# Designing a minibinder for a putative rRNA methyltransferase H

An isoleucine on a short helix lies at the heart of this site, in a hydrophobic patch bordered by lysines and acidic side chains. The target is the putative ribosomal RNA large subunit methyltransferase H of *Methanococcus maripaludis*, and the binder is a helical protein of 92 residues. All structures and outcomes here are computed from models of the interface, not measured.

Target sequence: MNITIISVGKIKEKYLSDAINEYSKRISRYSKIDIIEVADEKTPENPSEVEKSKILEKEAERILKYLKKDSFLITLEILGKELTSESLAKKINDLSISGKSDITFIIGGSLGLSKNISEISDFKLSFSKMTFPHQLMRVILLEQVYRSFRIINGEPYHK

Starting design: SEAERRARFERLRLERLAIKREAKEARERMEREGLLSDPALRAREAEKFLRRLRKIRREARGLAMGEYMAYVFMRKVRDLFGYQPPPGDDDR

This is the structural model for those sequences.
Amino acid sequence: MNITIISVGKIKEKYLSDAINEYSKRISRYSKIDIIEVADEKTPENPSEVEKSKILEKEAERILKYLKKDSFLITLEILGKELTSESLAKKINDLSISGKSDITFIIGGSLGLSKNISEISDFKLSFSKMTFPHQLMRVILLEQVYRSFRIINGEPYHK
Amino acid sequence: SEAERRARFERLRLERLAIKREAKEARERMEREGLLSDPALRAREAEKFLRRLRKIRREARGLAMGEYMAYVFMRKVRDLFGYQPPPGDDDR
Repeated sequence: MNITIISVGKIKEKYLSDAINEYSKRISRYSKIDIIEVADEKTPENPSEVEKSKILEKEAERILKYLKKDSFLITLEILGKELTSESLAKKINDLSISGKSDITFIIGGSLGLSKNISEISDFKLSFSKMTFPHQLMRVILLEQVYRSFRIINGEPYHK
Repeated sequence: SEAERRARFERLRLERLAIKREAKEARERMEREGLLSDPALRAREAEKFLRRLRKIRREARGLAMGEYMAYVFMRKVRDLFGYQPPPGDDDR
């Protein structure tokens, strides 16, 4: 099992980077995990739709450099499908059993993801209809991936 | 020019999306008609869409995102019909 997390933007707070490092360490017992940060674009205070599109396209080009040919792509999108922790664990396990053991999660920056990245997604995942800071979303994703492995292996942690 | 590359990318993007929609509809039709058990019919239908995507990928030469998207869509069509083309055909 190989898991790659591609995120737009740098983690700037130590407590967030510490959390990411801790969950990455825990996940490494179950799977190879690669965490890739790509640079965000500077966003004007009130960007036009054209400015938003240009920013997202540049961020998409940076994401593209790390995309593999045969990885199962999961994008985090507010309008994606919401899953329970149990359903996410089942999805990861089912992908592994079916031979799709290389999974790439993609987290956008403050403006979200370009339509081009959304269009190549194999599964669009939503954690909530609420809006969260994208740096916090990275921590939440890692915790849920770790939780998924605990559920898959029947180990105490969930509930 | 940048404008010409952007226009080519958008044209190919719209065609990829149309192919994806058409392939999904064809898969659903074959399922309703009980045709999915026949590998020759799955291969024939899949190749119809794969040939169009191979052309798109060639036309996307020089557009890294466009080439990648065409490759990914070809994989989705293969999975949709449970079809693996002969080795090398997806590189044409």

The binder's third helix covers the target's A60, L64 and I120 and reaches its K69, D70, K100 and D122. The first helix meets the target's E57, K115, N116 and E119. Each variant changes the running best, initially the starting design, and is compared with it.

## Variant 1: Y71L/F73L

Would the binder bind better or worse after Y71L/F73L?

Prediction: Much worse. On the third helix, L71 still touches the target's K69 but cannot make tyrosine's hydrogen bond to D70. L73 loses phenylalanine's faint contact with the target's E119 and I120, and the first helix packs less against K115 and E119. Both rings may help seat the binder.

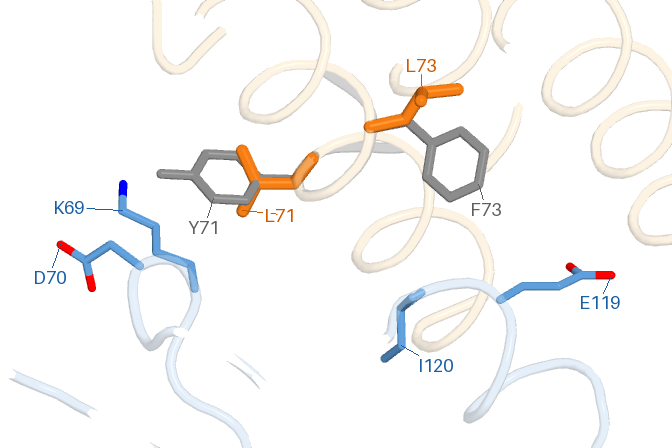
Y71L/F73L near target K69, D70, E119 and I120, with old side chains gray, new ones orange and target residues blue. The close-ups each come from a single predicted structure, whose polar contacts are dashed; some don't hold up in repeat predictions, and the text doesn't count them.

## Variant 2: F9Y/M65K

Is F9Y/M65K likely to gain or lose affinity?

Prediction: Likely to lose a great deal, with no reliable placement on the target. F9, on the first helix, rests against the target's N116, while M65, on the third, covers its A60 and L64. A charge would plausibly suit that nonpolar surface poorly, though the added hydroxyl may also contribute.

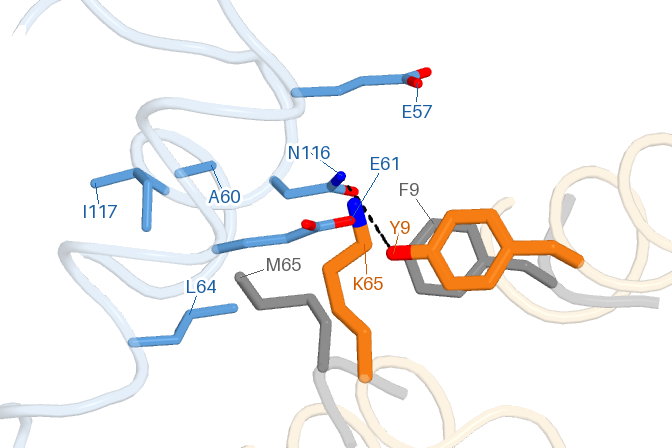
F9Y/M65K beside target A60, L64 and N116.

## Variant 3: K20R/M65E

Could K20R/M65E weaken the interaction?

Prediction: Yes, probably severely, and the binding geometry becomes uncertain. K20, on the first helix, only grazes the target's E119, and arginine preserves its charge. The likelier cause is a carboxylate replacing methionine over the target's A60 and L64.

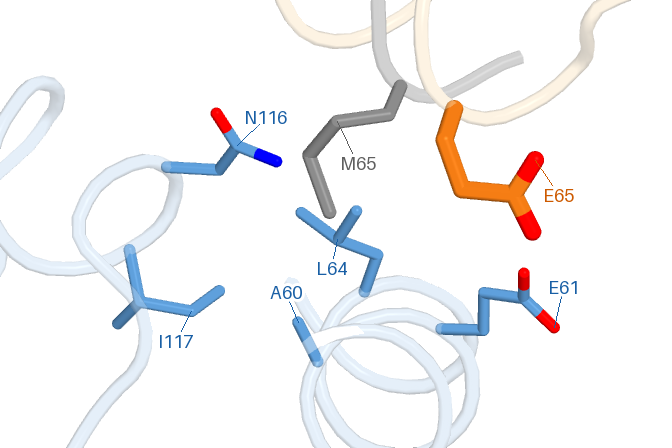
M65E beside target A60, E61 and L64.

## Variant 4: R13Y/K76V

With R13Y/K76V, would the binder hold the target more tightly or less?

Prediction: Far less tightly, and no dependable complex emerges. R13, on the first helix, forms a salt bridge with the target's E119. K76, on the third, bridges to the target's D122, hydrogen-bonds to the S121 backbone and lies against I120. Neither replacement offers the positive charge these acids seem to favor.

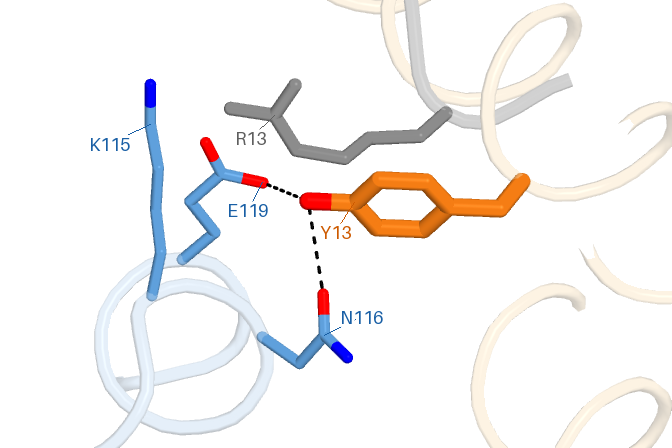
R13Y among target K115, N116 and E119.

## Variant 5: F9G/K20E

Should F9G/K20E raise or lower affinity?

Prediction: It should lower it. Glycine gives up the contact with the target's N116 and tends to destabilize helices. E20 makes no lasting contact and may be repelled by the target's E119. The binder's K76 also loses its salt bridge to target D122.

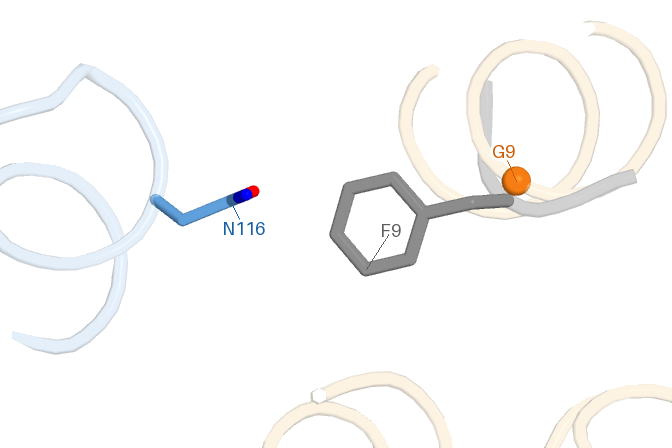
F9G next to target N116.

## Variant 6: Y71H/D79I

Might Y71H/D79I loosen the complex?

Prediction: Yes, likely by a lot, leaving the binder's position in doubt. Histidine is shorter than tyrosine and may not reach the target's D70. Further along the third helix, isoleucine cannot replace aspartate's salt bridge to the target's K100.

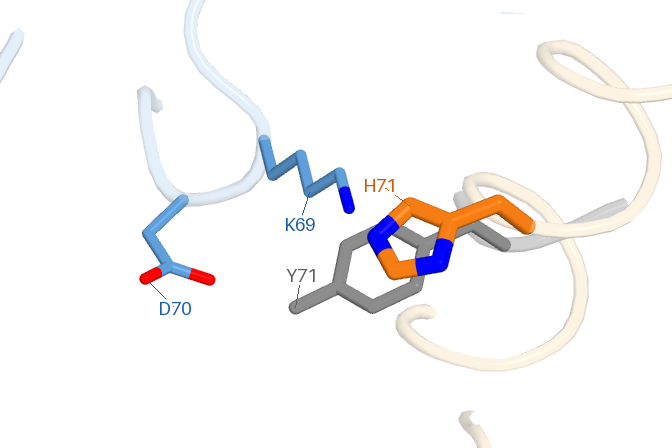
Y71H near target K69 and D70.

## Variant 7: Y71R/K76E

Would binding be better or worse with Y71R/K76E?

Prediction: Much worse, with no trustworthy docking. Arginine brings a positive charge where tyrosine lay against the target's K69, and glutamate reverses the charge that paired with its D122. Repulsion at either place could explain the loss.

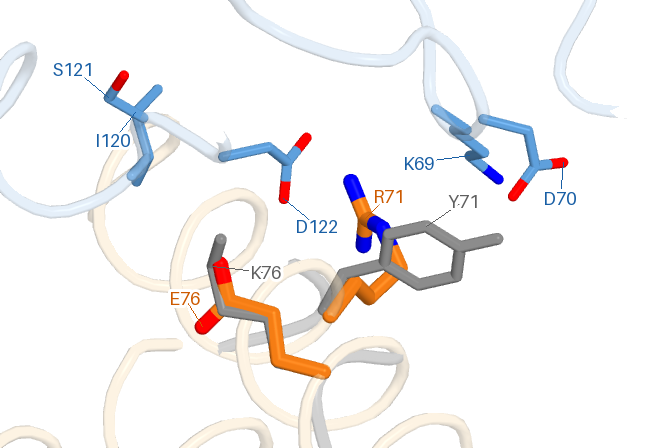
Y71R/K76E laid onto the earlier design's pose, beside target K69, D70, I120, S121 and D122.

## Variant 8: Y68A/D79R

Is Y68A/D79R likely to gain or lose affinity?

Prediction: Likely neither; affinity probably holds. Y68, on the third helix, covers the target's L64, L67, K68 and I120, whereas alanine just brushes L64. R79 trades the salt bridge with target K100 for a hydrogen bond to the target's S71 backbone. The binder shifts, bringing its M65 against target E61 and its M69 against target L64, which may compensate. The tie does not displace the running best.

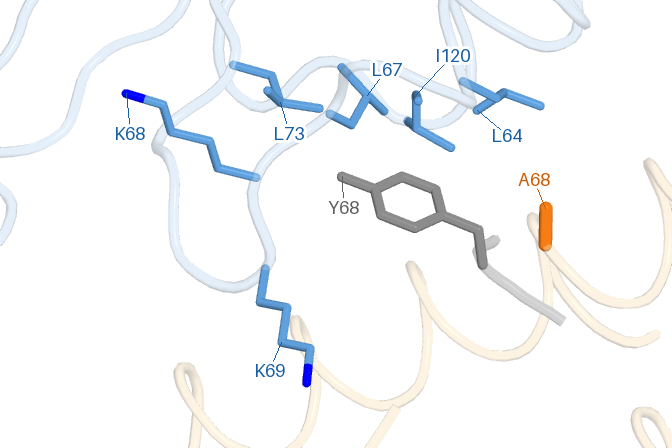
Y68A facing target L64, L67, K68 and I120.

## Variant 9: L17I/R75L

Could L17I/R75L weaken the interaction?

Prediction: Yes, it likely weakens it sharply, and the model cannot place the binder with confidence. L17, on the first helix, leans on the target's E119, and branched isoleucine may fit differently. On the third helix, leucine cannot reproduce arginine's salt bridge with the target's D122.

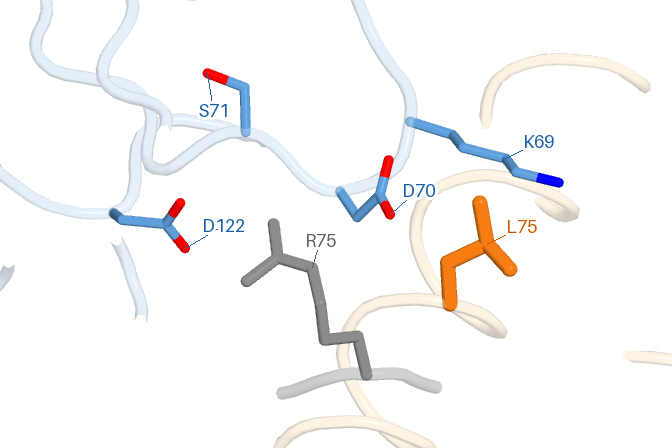
R75L near target K69, D70, S71 and D122.

## Variant 10: E10Q/K76W

Would the binder do better or worse after E10Q/K76W?

Prediction: Far worse, with the binding mode unresolved. E10, on the first helix, has only marginal contact with the target's K115. Replacing K76 looks more costly, since a bulky, neutral ring cannot pair with the target's D122 as lysine does.

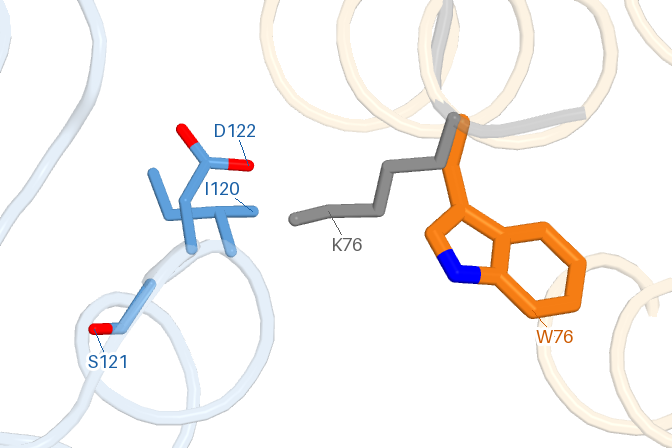
K76W beside target I120, S121 and D122.

## Variant 11: R13K/D79E

Will R13K/D79E tend to gain or lose affinity?

Prediction: Likely to lose it. The salt bridges to the target's E119 and K100 both survive, and K13 adds a hydrogen bond to its N116. However, K13 lacks arginine's packing against target K115 and E119, and the binder's L17 slips off E119. Shape appears to matter as well as charge.

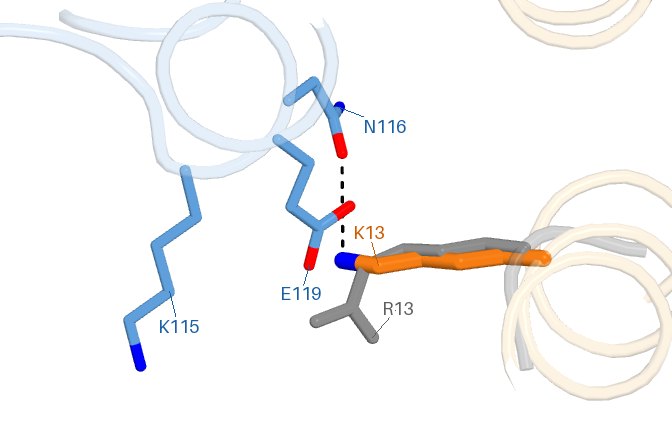
R13K among target K115, N116 and E119.

## Variant 12: Y71R/R75Q

Might Y71R/R75Q weaken binding?

Prediction: Yes, it probably does. R71 hardly reaches the target's K69 and lacks the hydrogen bond to D70. Q75 settles against target K69 but gives up the salt bridge to D122. The binder's Y68 also loses its hydrogen bond to the target's K68 backbone, and new contacts elsewhere apparently fall short of compensating.

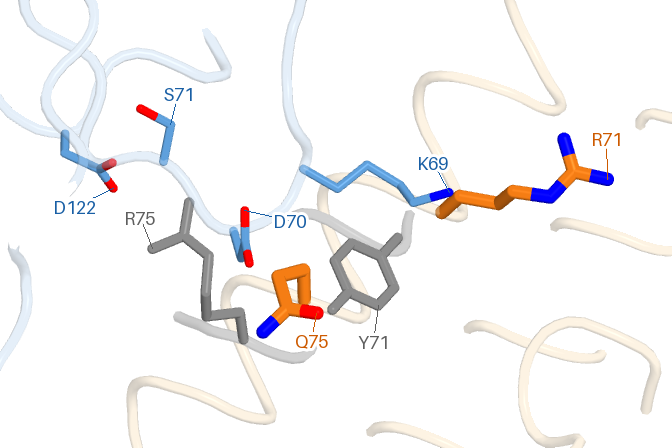
Y71R/R75Q near target K69, D70, S71 and D122.

## Variant 13: M65F/R75K

Is binding better or worse after M65F/R75K?

Prediction: Much worse, and no credible arrangement is found. Both changes preserve chemical class. A rigid ring may nevertheless fit the target's A60 and L64 less well than flexible methionine, and lysine may not reach its D122 as arginine does.

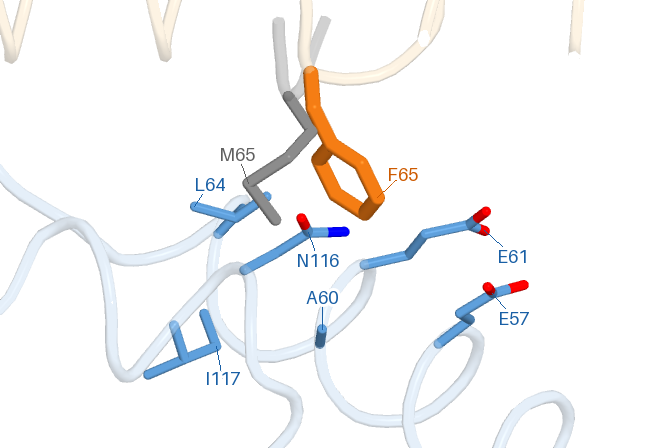
M65F beside target A60, E61 and L64.

## Variant 14: A26E/Y71E

Is A26E/Y71E likely to gain or lose affinity?

Prediction: Likely to lose affinity. Position 26, on the first helix, stays clear of the target. E71 exchanges the hydrogen bond to target D70 for a salt bridge with K69, while the binder's Y68 loses contact with target I120 and its hydrogen bond to the K68 backbone. These losses may outweigh the new charge pair.

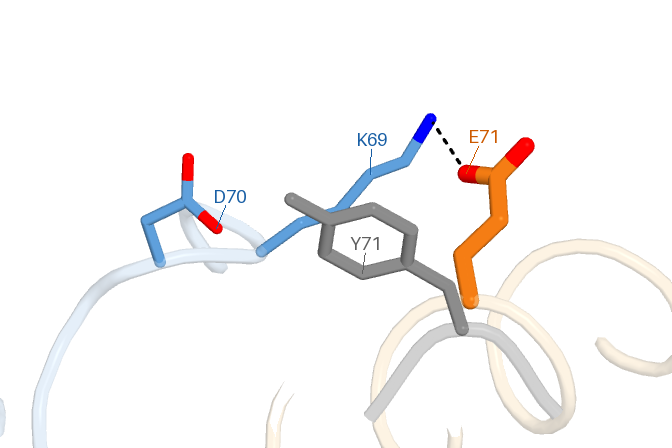
Y71E next to target K69 and D70.

## Variant 15: F73N/D79N

Could F73N/D79N weaken the interaction?

Prediction: Yes, it likely does. Neither asparagine keeps a regular contact, so the light touch on the target's E119 and I120 and the salt bridge to its K100 disappear. The binder's K76 also parts from target D122, which suggests that the disturbance spreads along the third helix.

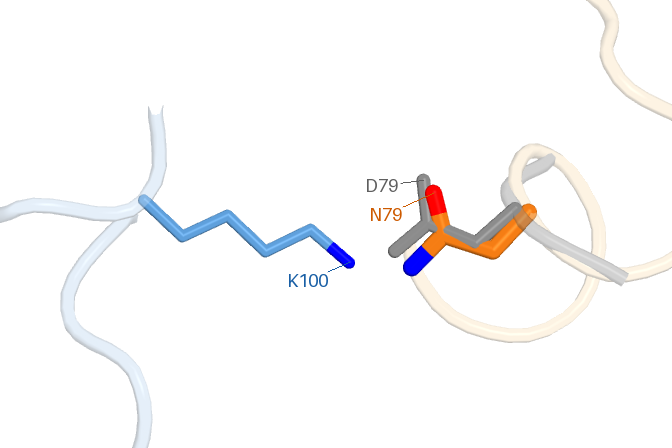
D79N near target K100.

## Variant 16: Y68F/Y71E

Would the binder bind better or worse after Y68F/Y71E?

Prediction: Better. F68 gives up a backbone hydrogen bond and the contact with target I120, but lies against the target's L64, L67, K68 and K69. E71 loses the bond to target D70 and stays against K69, now joined by the binder's V72. The binder's F73 settles onto target E119 and I120.

Improved packing may explain the gain. Y71E also appears in variant 14, which points toward Y68F, although A26E clouds that comparison. Both changes are carried into the new running best.

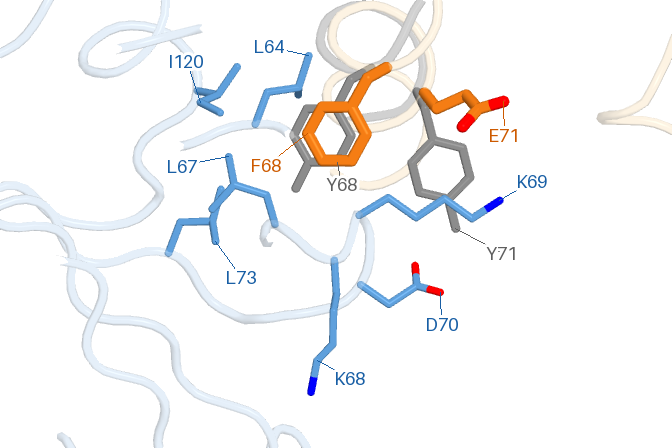
Y68F/Y71E against target L64, L67, K68, K69, D70 and I120.

## Variant 17: F68Y/Q84S

Should F68Y/Q84S raise or lower affinity?

Prediction: It should lower it greatly. The restored tyrosine hydrogen-bonds to the target's L67 backbone, and the binder's E71 gains a salt bridge with target K69. Yet the ring leaves target K68, and the binder's F73 leaves target E119. Position 84, in a loop, has no regular contact before or after. Tyrosine may disturb the packing, but the contacts do not explain so large a drop.

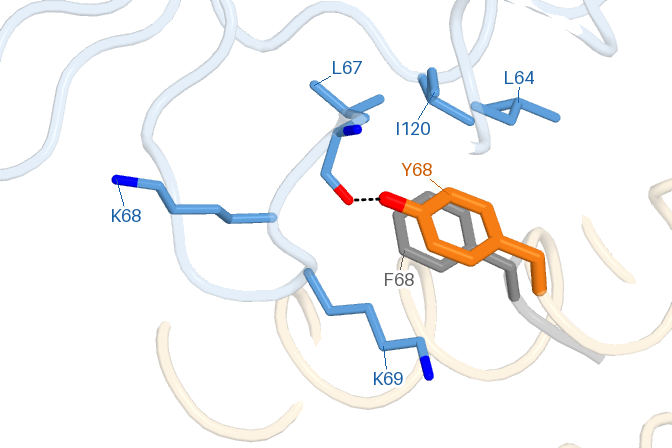
F68Y facing target L64, L67, K68, K69 and I120.

## Variant 18: F9H/R16M

Could F9H/R16M weaken the interaction?

Prediction: Unlikely; it should strengthen it greatly. H9 hydrogen-bonds to the target's N116, where phenylalanine only rested against it, and a polar ring plausibly suits that amide better. Position 16, also on the first helix, stays off the target, though an indirect effect is possible. The binder's F68 gains contact with target I120 and its E71 bridges to target K69, while its K76 stops packing against I120. Both changes are kept.

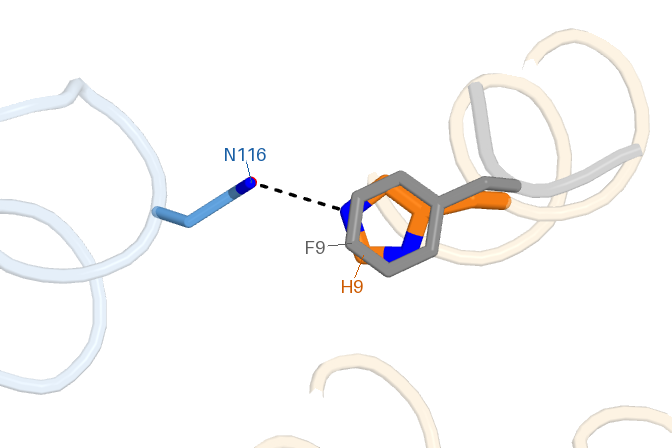
F9H next to target N116.

## The overall best design

Variant 18, carrying F9H/R16M/Y68F/Y71E, is the overall best. Its interface is modelled with confidence, and it is predicted to bind far better than the starting design.

Final sequence: SEAERRARHERLRLEMLAIKREAKEARERMEREGLLSDPALRAREAEKFLRRLRKIRREARGLAMGEFMAEVFMRKVRDLFGYQPPPGDDDR

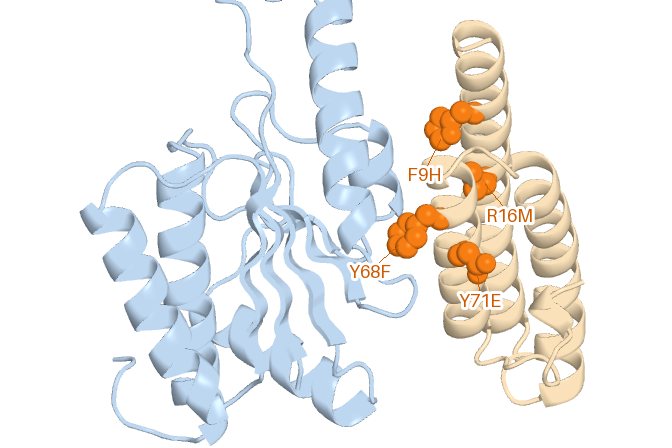
The final complex, with the target pale blue, the binder pale orange and side chains that differ from the start as orange spheres.

## What this target wants from a binder

Because the changes come in pairs, preferences at single positions are inferences. The predictions favor nonpolar cover for the target's A60, L64, L67 and I120, supplied by the binder's M65, F68, M69, V72 and F73. Flexible methionine seems to suit position 65, and phenylalanine suits 68 and 73, although a shifted pose tolerates alanine at 68 alongside D79R.

Around that patch, they favor complementary polar groups. The binder's R75 and K76 pair with target D122, and its R13, supported by L17, meets target E119. The binder's R6 pairs with target E57, while its E10, E71 and D79 meet target K115, K69 and K100, respectively. A small hydrogen-bonding ring at position 9 appears to suit target N116.

The predictions argue against charge or a rigid ring at position 65, removing the positive charge at 75 or 76, and restoring tyrosine at 68 beside E71. Even lysine for arginine at 13 or 75 appears only in variants expected to bind more weakly, and a new salt bridge may not repay the packing lost around it.